# Fitting a nanobody around a target tyrosine

A tyrosine on a helix of the target lies where two of a nanobody's binding loops meet. The target is the paraneoplastic antigen Ma-like C-terminal domain-containing protein of Paramuricea clavata, and the binder is a 123-residue VHH. Every structure and outcome here is computed, and none comes from an experiment.

Target sequence: MATSLPEFASFDAENRENIEIRWQRWFMRFENLLIALDIKDKKRKRALLLYYIGESTLNIFETLPETGTEDDYDEACQALNEHFKPRKNTSFEIFKFRKTNQLVDETLDQYHVRLAQKAKYCEFSNLDTEIKAQIELGTNSNGDIDATVRLCSVGDY

Starting nanobody: EVKLVESGGGLVQPGGSLRLSCAASGGSFRYSAMGWYRQTPGKQRDLVADILFDFYTNYGDSVKGRFTISRDNTKNTVYLQMNSLKPEDTAVYYCARKPPGDTSRSPEAYKYWGQGTQVTVSS

Predicted structure:
């Protein structure tokens, strides 16, 4: 009865926004599709999974470890689920924190708050020490020389 | 880069058989839909057969029962076995490839095409 495959939107793995939630929803809808098509065979389920996730997600899948063989649907699902869990990208968050400089119109109190918010994702062992060090590195201690510091702050998010 | 190279065309008498091959390179072969189209001069390309995995196959009405599409994922190759050939099967045969997840049945969904192989059926 499943001789004609229905349209089903591929997963957009290139969009990183809310990717775990979007993957969970996509995967739930995919498994509901398998139920609607009465597909129970693990080999067919794996084939349909790797077809419907689309080319970009399939390229990612092919880089993952421990995805199993042609019969291993559950292993393929687990590999994708683990890939799309939120990752602690601590190195990137630390990089963003250390590139954060005081903005031109920002008080030291406002700068401290913004650094504290960014530090939430850095997993520093001594948060107060790291914030203090970054304030010393990135502060506008003298507004009269601020134009050069303003230009250096272009990438602050 | 995706490349498709057809082979196996030639001249054959009516009622004869040929087997076309299409070697694919680049991209994901196993989860791409593959197809054979044919074209005579002055006409658009017509679907001959397409295949997804080993088991979702579709054939043009004029070739059903005579042609069989198959694929070998270990060799990244798709085949067209053509039996009971007729003069009206004379055409250039093209291999085509569609990305994973594209369910459109339109020829425009096939992003990649081979250069074609001539099949001529005549006495």
């Amino acid at each position: 009865m499943a001789t004609s495959l229905p349209e089903f939107a591929s997963f957009d793995a290139e969009n990183r926004e809310n990717i775990e939630i979007r993957w969970q929803r996509w995967f739930m809808r995919f498994e509901n599709l398998l139920i609607a098509l009465d597909i129970k065979d693990k080999k067919r389920k794996r084939a349909l999974l790797l077809y419907y996730i689309g080319e970009s997600t399939l390229n990612i899948f092919e880089t993952l470890p421990e995805t199993g063989t042609e019969d291993d649907y559950d292993e393929a699902c687990q590999a994708l689920n683990e890939h799309f869990k939120p990752r602690k990208n601590t190195s990137f968050e630390i990089f963003k924190f250390r590139k954060t400089n005081q903005l031109v119109d920002e008080t030291l109190d406002q700068y401290h708050v913004r650094l504290a918010q960014k530090a939430k994702y850095c997993e520093f062992s001594n948060l107060d020490t790291e914030i203090k060090a970054q304030i010393e590195l990135g502060t506008n201690s003298n507004g009269d020389i601020d134009a050069t510091v303003r230009l250096c702050s272009v990438g602050d998010y | 880069e995706v490349k498709l190279v057809e082979s196996g065309g030639g001249l054959v008498q009516p009622g004869g058989s040929l087997r076309l091959s299409c070697a694919a390179s680049g991209g994901s072969f196993r989860y791409s839909a593959m197809g054979w189209y044919r074209q005579t001069p002055g006409k658009q390309r017509d679907l001959v057969a397409d295949i997804l995995f080993d088991f979702y196959t579709n054939y043009g009405d004029s070739v059903k029962g005579r042609f069989t599409i198959s694929r070998d994922n270990t060799k990244n190759t798709v085949y067209l076995q053509m039996n009971s050939l007729k003069p009206e099967d004379t055409a250039v045969y093209y291999c085509a490839r569609k990305p994973p997840g594209d369910t459109s049945r339109s020829p425009e969904a096939y992003k990649y095409w081979g250069q074609g192989t001539q099949v001529t059926v005549s006495s």

Residues are numbered sequentially along each chain, without an antibody numbering scheme. The tyrosine is target Tyr51. Binder Leu52 and Phe53 in CDR2 rest against it, as does Thr103 in CDR3, while binder Gly101 and Asp102 hydrogen-bond to it through their backbones. CDR1 covers target Leu50 and Leu58, and its Arg30 forms a salt bridge with target Glu70.

Each variant makes one or two swaps in the incumbent, the best binder so far, and is judged against it.

## The loops around target Tyr51

The first variant swaps Tyr56 to Ile in CDR2 and Asp102 to Pro in CDR3. The model's verdict is impaired binding. In the incumbent, Tyr56 lies against target Ala2 and Leu5 and hydrogen-bonds to target Arg44, while the Asp102 backbone bonds to target Tyr51. Isoleucine lacks the ring and hydroxyl, and proline constrains the backbone, so either could be responsible. The variant cannot be placed reliably on the target and is dropped.

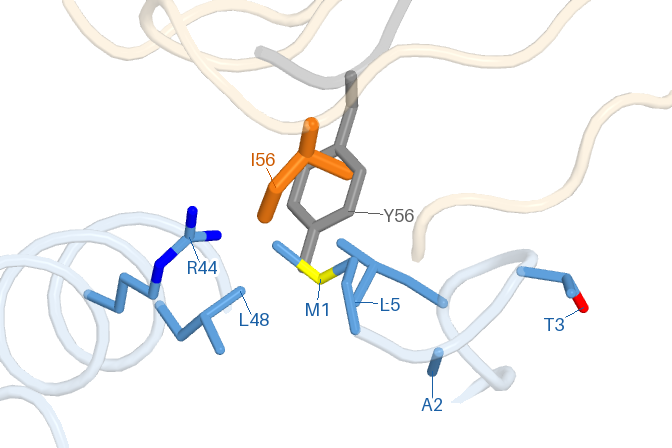
Tyr56 to Ile, with the old side chain in gray, the new one in orange, and target residues including Ala2, Leu5 and Arg44 in blue. Dashes in these pictures mark polar contacts in a single prediction; some don't hold up in repeat predictions, and the text doesn't count them.

In the presence of Gly101 to Ile and Thr103 to Gly, both in CDR3, predicted binding appears greatly diminished. Gly101 normally bonds backbone to backbone with target Tyr51, and Thr103 leans on the same residue. A branched side chain may crowd that close approach, while a new glycine removes packing surface and may loosen the loop. No dependable complex emerges to separate these possibilities, and the starting design stays.

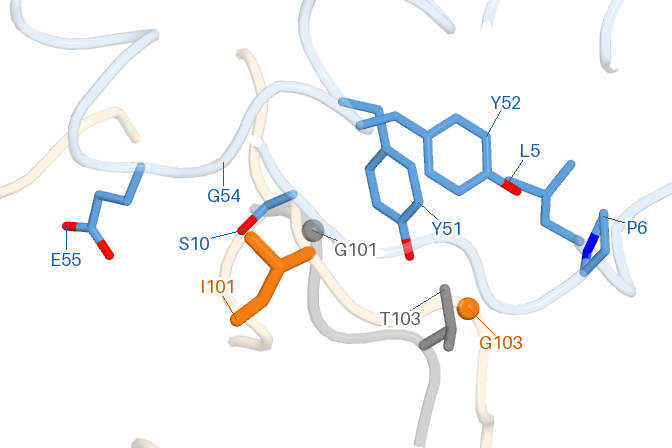
Gly101 to Ile and Thr103 to Gly, near target Tyr51, Tyr52, Gly54 and Glu55.

When Tyr31 to Ile is introduced into the incumbent's CDR1, modelled binding declines. The tyrosine sits against target Leu50 and Leu58, whereas the variant finds no convincing position on the target. Isoleucine is hydrophobic too, so the likely lesson concerns shape: a broad, flat ring may suit this patch better than a short, branched chain. Tyr31 is kept.

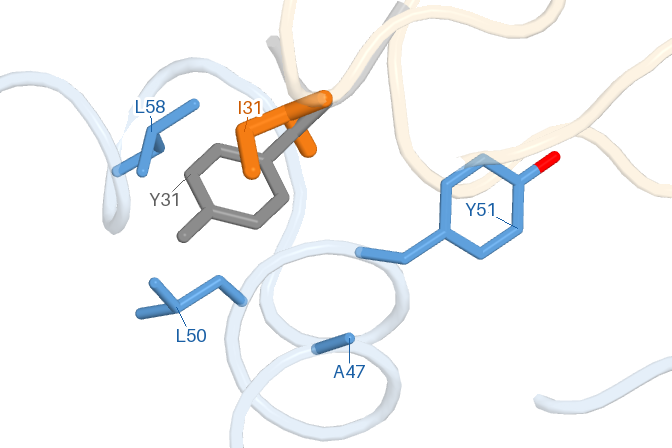
Tyr31 to Ile beside target Ala47, Leu50, Tyr51 and Leu58.

Think of Pro100 to Leu, in CDR3, as a downgrade to predicted binding. The proline nestles against target Gly54, Glu55 and Leu58, and the variant's placement is too uncertain to show what leucine touches. Proline's ring restricts its own backbone, which may hold the loop in a useful shape. The starting design remains the incumbent.

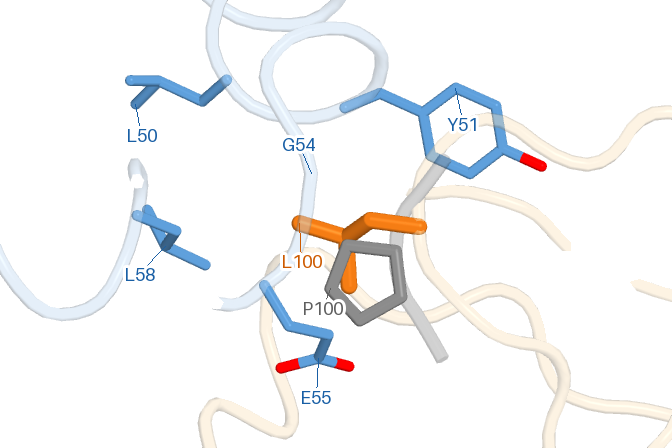
Pro100 to Leu, shown with target Tyr51, Gly54, Glu55 and Leu58.

## CDR1 and the helix bearing target Leu58

Note on Ser28 to Phe in CDR1 with Thr57 to Phe in CDR2: predicted binding goes up. Serine reaches only target Leu58, but Phe28 stretches along the helix across target Glu55, Leu58, Asn59 and Glu62. Even polar side chains have carbon stems on which a ring can rest. Binder position 57 has no consistent contact before or after.

Elsewhere, binder Thr103 gains packing against target Tyr52 and a hydrogen bond to the target's Phe8 backbone. Binder Arg105 adds a backbone hydrogen bond to target Glu7, while binder Tyr56 leaves target Ala2. Phe28 offers a plausible explanation, but neither swap is tested alone. Both enter the incumbent.

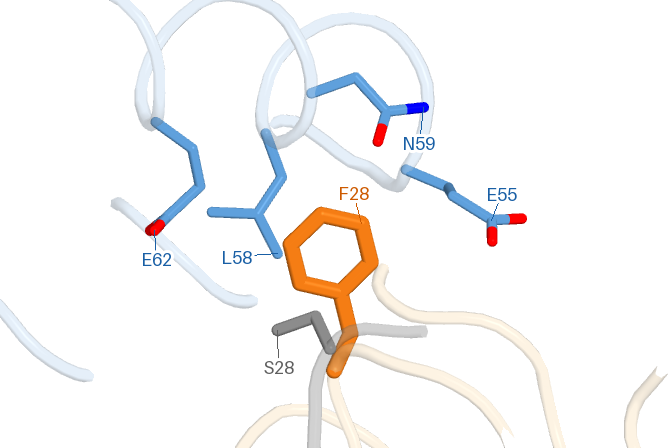
Ser28 to Phe alongside target Glu55, Leu58, Asn59 and Glu62.

For Tyr31 to Ile on this new background, the model returns severely impaired binding. The ring's contacts with target Leu50 and Leu58 again give way to a complex with no trustworthy arrangement. Although binder Phe28 also covers target Leu58, it apparently cannot stand in for the tyrosine. The swap is discarded.

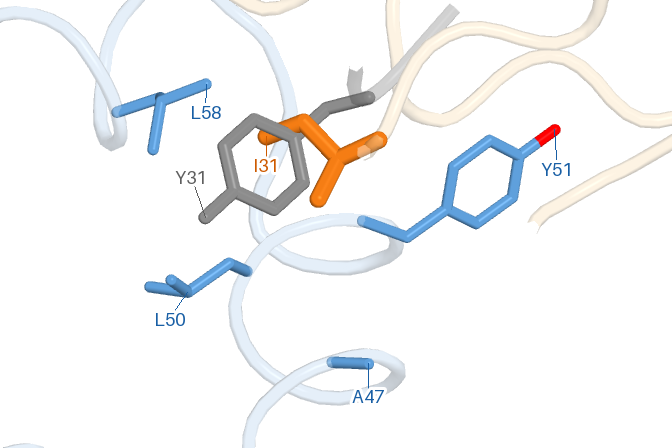
Tyr31 to Ile, with target Ala47, Leu50, Tyr51 and Leu58 drawn.

## The target's N-terminal loop and the edges of Tyr51

With Thr103 to Met in CDR3, computed binding appears diminished. Threonine fits against target Glu7, Tyr51 and Tyr52 and hydrogen-bonds to the backbone of target Phe8. Methionine keeps that packing and reaches target Leu5, but the hydrogen bond disappears, as does the one from binder Arg105 to target Glu7. Added hydrophobic surface seems a poor trade for a small hydroxyl-bearing residue that satisfies a backbone polar group. Thr103 stays.

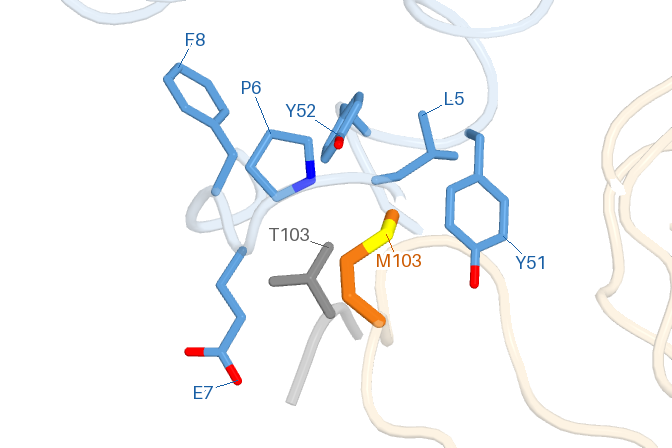
Thr103 to Met among target Leu5, Glu7, Phe8, Tyr51 and Tyr52.

When Ala33 to Val in CDR1 and Ser104 to Gly in CDR3 are introduced together, predicted binding improves. Alanine has no lasting contact, whereas the slightly larger valine reaches target Tyr51, perhaps filling a gap beside it. Binder position 104 only grazes target Glu7 in either form, although glycine could ease the loop's turn. Binder Tyr56 picks up target Leu48, and binder Arg105 loses its bond to target Glu7. The gain belongs to the pair, and both are carried forward.

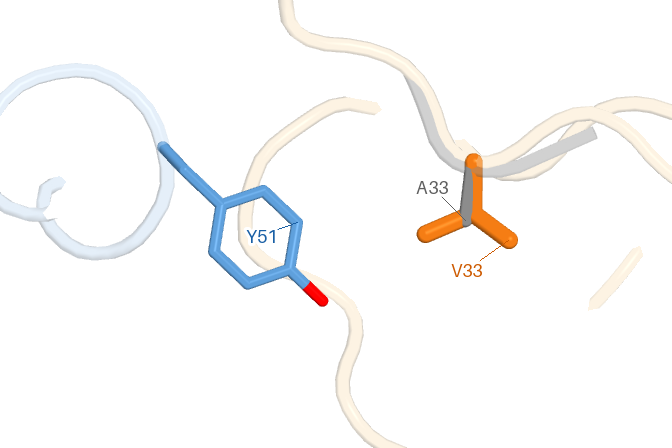
Ala33 to Val next to target Tyr51.

## Along the target from Arg44 to Leu58

Think of Phe55 to Gly in CDR2, paired with Pro99 to Ala in CDR3, as a large downgrade to expected binding. Phe55 lies against target Arg44, a common pairing of aromatic ring and positive side chain, and glycine leaves nothing in its place. Binder position 99 merely brushes the target, at Glu55 before and Tyr51 after.

The whole binder shifts. It gains contacts, including a salt bridge from its Asp54 to target Arg44, but its Phe28, Leu52 and Tyr56 come away from target Glu55, Tyr51 and Leu5, respectively. Lost packing and looser loops could both contribute. Neither swap is kept.

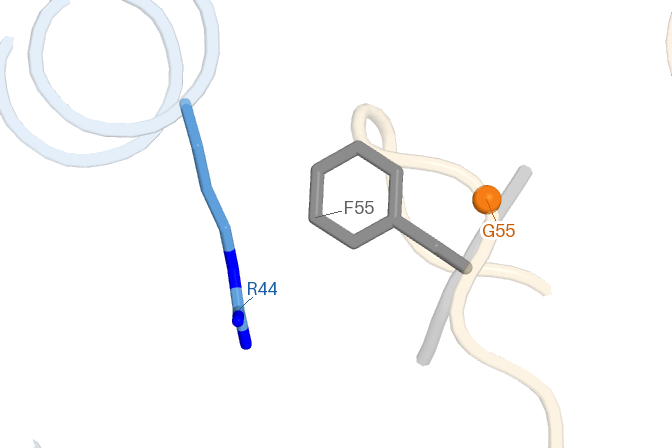
Phe55 to Gly beside target Arg44.

Note on Val33 to Leu with Tyr56 to Phe: modelled binding goes down. Leucine still meets target Tyr51. Phe56 retains the tyrosine's contacts with target Leu5 and Leu48 and adds target Met1 and Arg44, while neighbouring CDR2 residues also gain packing. These contacts do not explain the decline. Leucine may be too bulky, or the missing hydroxyl may matter, and the incumbent stands.

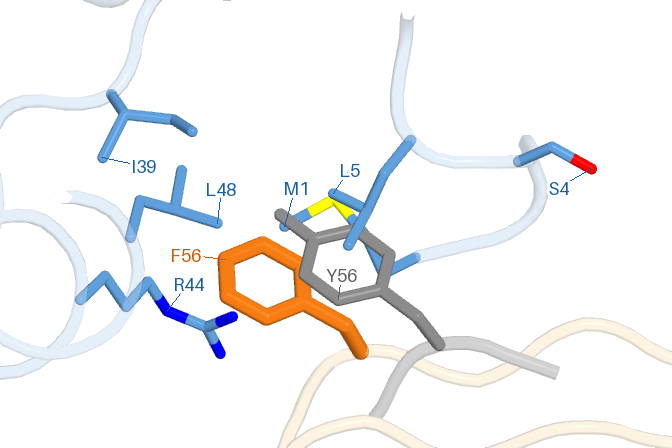
Tyr56 to Phe, shown with target Met1, Leu5, Arg44 and Leu48.

The model's output for Pro100 to Ile is impaired binding. In this incumbent, proline touches target Glu55 and Leu58, and isoleucine extends that to target Tyr51 and Gly54. CDR2 gains some packing, but binder Thr103 loses target Tyr51 and picks up target Pro6. Replacing the rigid ring may therefore disturb CDR3 beyond the swapped position. Proline is retained.

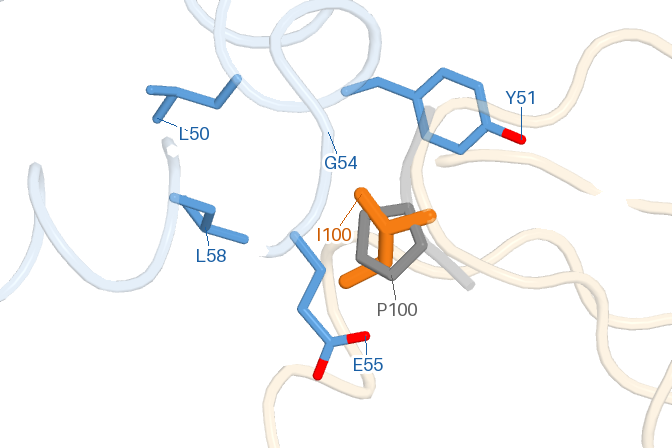
Pro100 to Ile near target Tyr51, Gly54, Glu55 and Leu58.

In the presence of Leu52 to Phe, in CDR2, predicted binding appears enhanced. Leucine contacts only target Tyr51, while phenylalanine spans target Leu5, Ala47, Leu48 and Tyr51. The larger ring probably fills a hydrophobic hollow between the helix and the N-terminal loop.

The neighbours adjust. Binder Asp54 forms a salt bridge with target Arg44, binder Tyr31 reaches target Ala47, and binder Phe53 trades target Tyr51 for Lys43. Binder Tyr56 and Pro100 give up packing against target Leu48 and Glu55, respectively. As the only swap, Phe52 earns the credit and joins the incumbent.

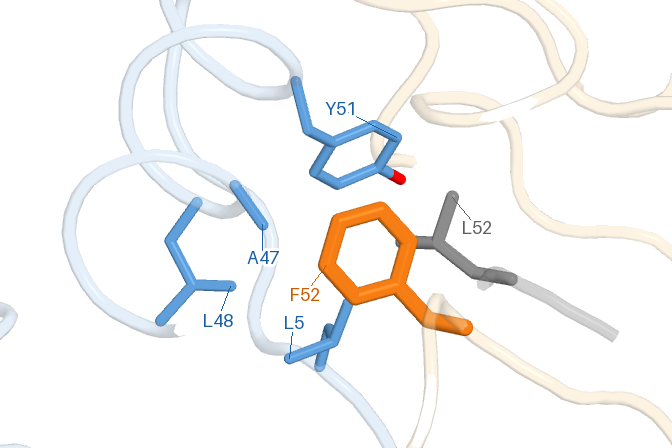
Leu52 to Phe among target Leu5, Ala47, Leu48 and Tyr51.

## The flanks at target Arg44 and Glu55

When Asp54 to Trp and Phe57 to Tyr are introduced into CDR2, computed binding declines sharply. Tryptophan rests against target Lys43 and Arg44 but cannot replace aspartate's salt bridge. Tyr57 loses the faint contact that phenylalanine has with target Thr3. Among other rearrangements, binder Phe53 leaves target Lys43, and binder Pro100 loses a backbone hydrogen bond with target Glu55. Removing a negative charge beside this positive patch is a likely cost, though the pair does not isolate it. Both swaps are dropped.

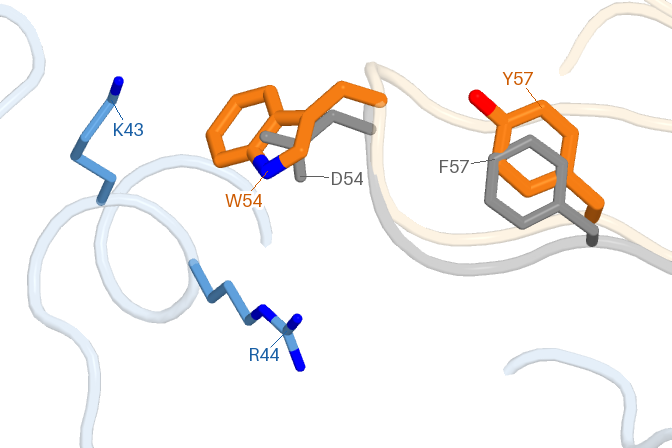
Asp54 to Trp and Phe57 to Tyr, with target Lys43 and Arg44.

Think of Tyr31 to Ile, now tried alongside Phe52, as a downgrade to predicted binding. This time the contacts can be read: isoleucine keeps the tyrosine's partners, target Ala47 and Leu50, and adds target Leu58. CDR2 also gains contacts with target Thr3 and Ser4. However, binder Phe28 slips off target Glu55 and Asn59, and binder Pro100 loses its backbone bond with target Glu55. The tyrosine may help seat its neighbours, and it stays.

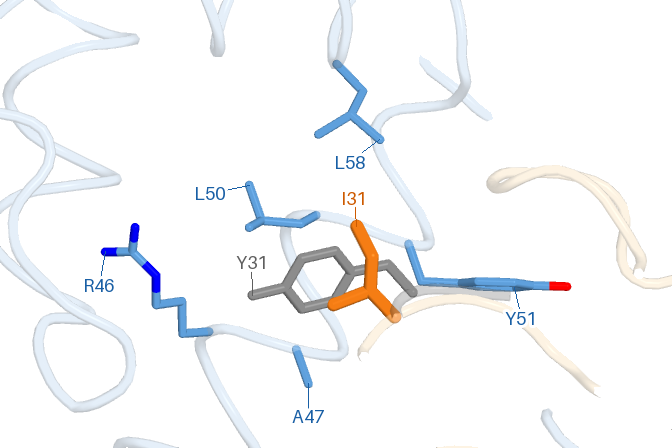
Tyr31 to Ile near target Arg46, Ala47, Leu50, Tyr51 and Leu58.

Note on Pro100 to Leu in the present incumbent: expected binding goes down. Proline touches target Tyr51, Gly54 and Leu58 and shares a backbone hydrogen bond with target Glu55. Leucine touches the same residues without that bond. Binder Thr103 loses both its bond to target Phe8 and its packing against target Tyr51, and binder Phe28 leaves target Glu55. New CDR3 contacts, including a backbone bond from Asp102 to target Tyr51, apparently do not compensate. This again suggests that proline sets the loop's shape, and the swap is rejected.

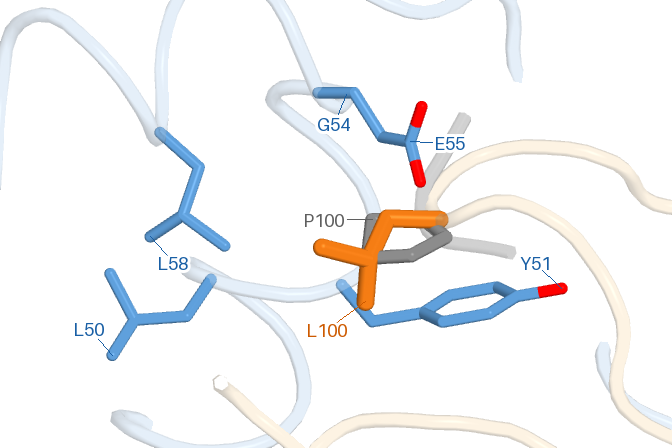
Pro100 to Leu beside target Leu50, Tyr51, Gly54, Glu55 and Leu58.

## The whole interface

The best design carries Ser28 to Phe, Ala33 to Val, Leu52 to Phe, Thr57 to Phe and Ser104 to Gly. It is predicted to bind far better than the starting nanobody, with a confidently modelled interface.

Final nanobody: EVKLVESGGGLVQPGGSLRLSCAASGGFFRYSVMGWYRQTPGKQRDLVADIFFDFYFNYGDSVKGRFTISRDNTKNTVYLQMNSLKPEDTAVYYCARKPPGDTGRSPEAYKYWGQGTQVTVSS

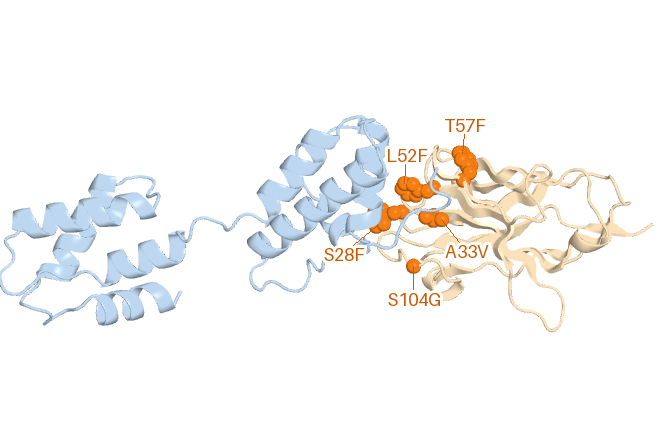
The final complex, with the target in pale blue, the binder in pale orange, and side chains that differ from the start as orange spheres.

The predictions favor a binder that surrounds target Tyr51, using an aromatic Phe52, a compact Val33 and a close-fitting CDR3. In that loop they favor rigid Pro100, small Gly101, and Thr103 with its hydrogen bond to the target backbone. In CDR1, Tyr31 covers target Ala47 and Leu50, while Phe28 lies along the helix around target Leu58. Binder Phe55 rests against target Ile39, Arg44 and Leu48, and binder Tyr56 against the target's N-terminal loop. Complementary charges complete the site, with binder Arg30, Asp54 and Arg97 meeting target Glu70, Arg44 and Glu55, respectively.

The evidence is most direct at binder positions 31, 52, 100 and 103, where single swaps isolate the effect. The other preferences rest on paired swaps or on contacts alone. The predictions argue against isoleucine at 31, leucine or isoleucine at 100 and methionine at 103, and less certainly against adding bulk at 101, removing the charge at 54 or stripping the ring from 55. They favor added hydrophobic bulk where it seems to fill open space while preserving loop shape and the polar contacts around it.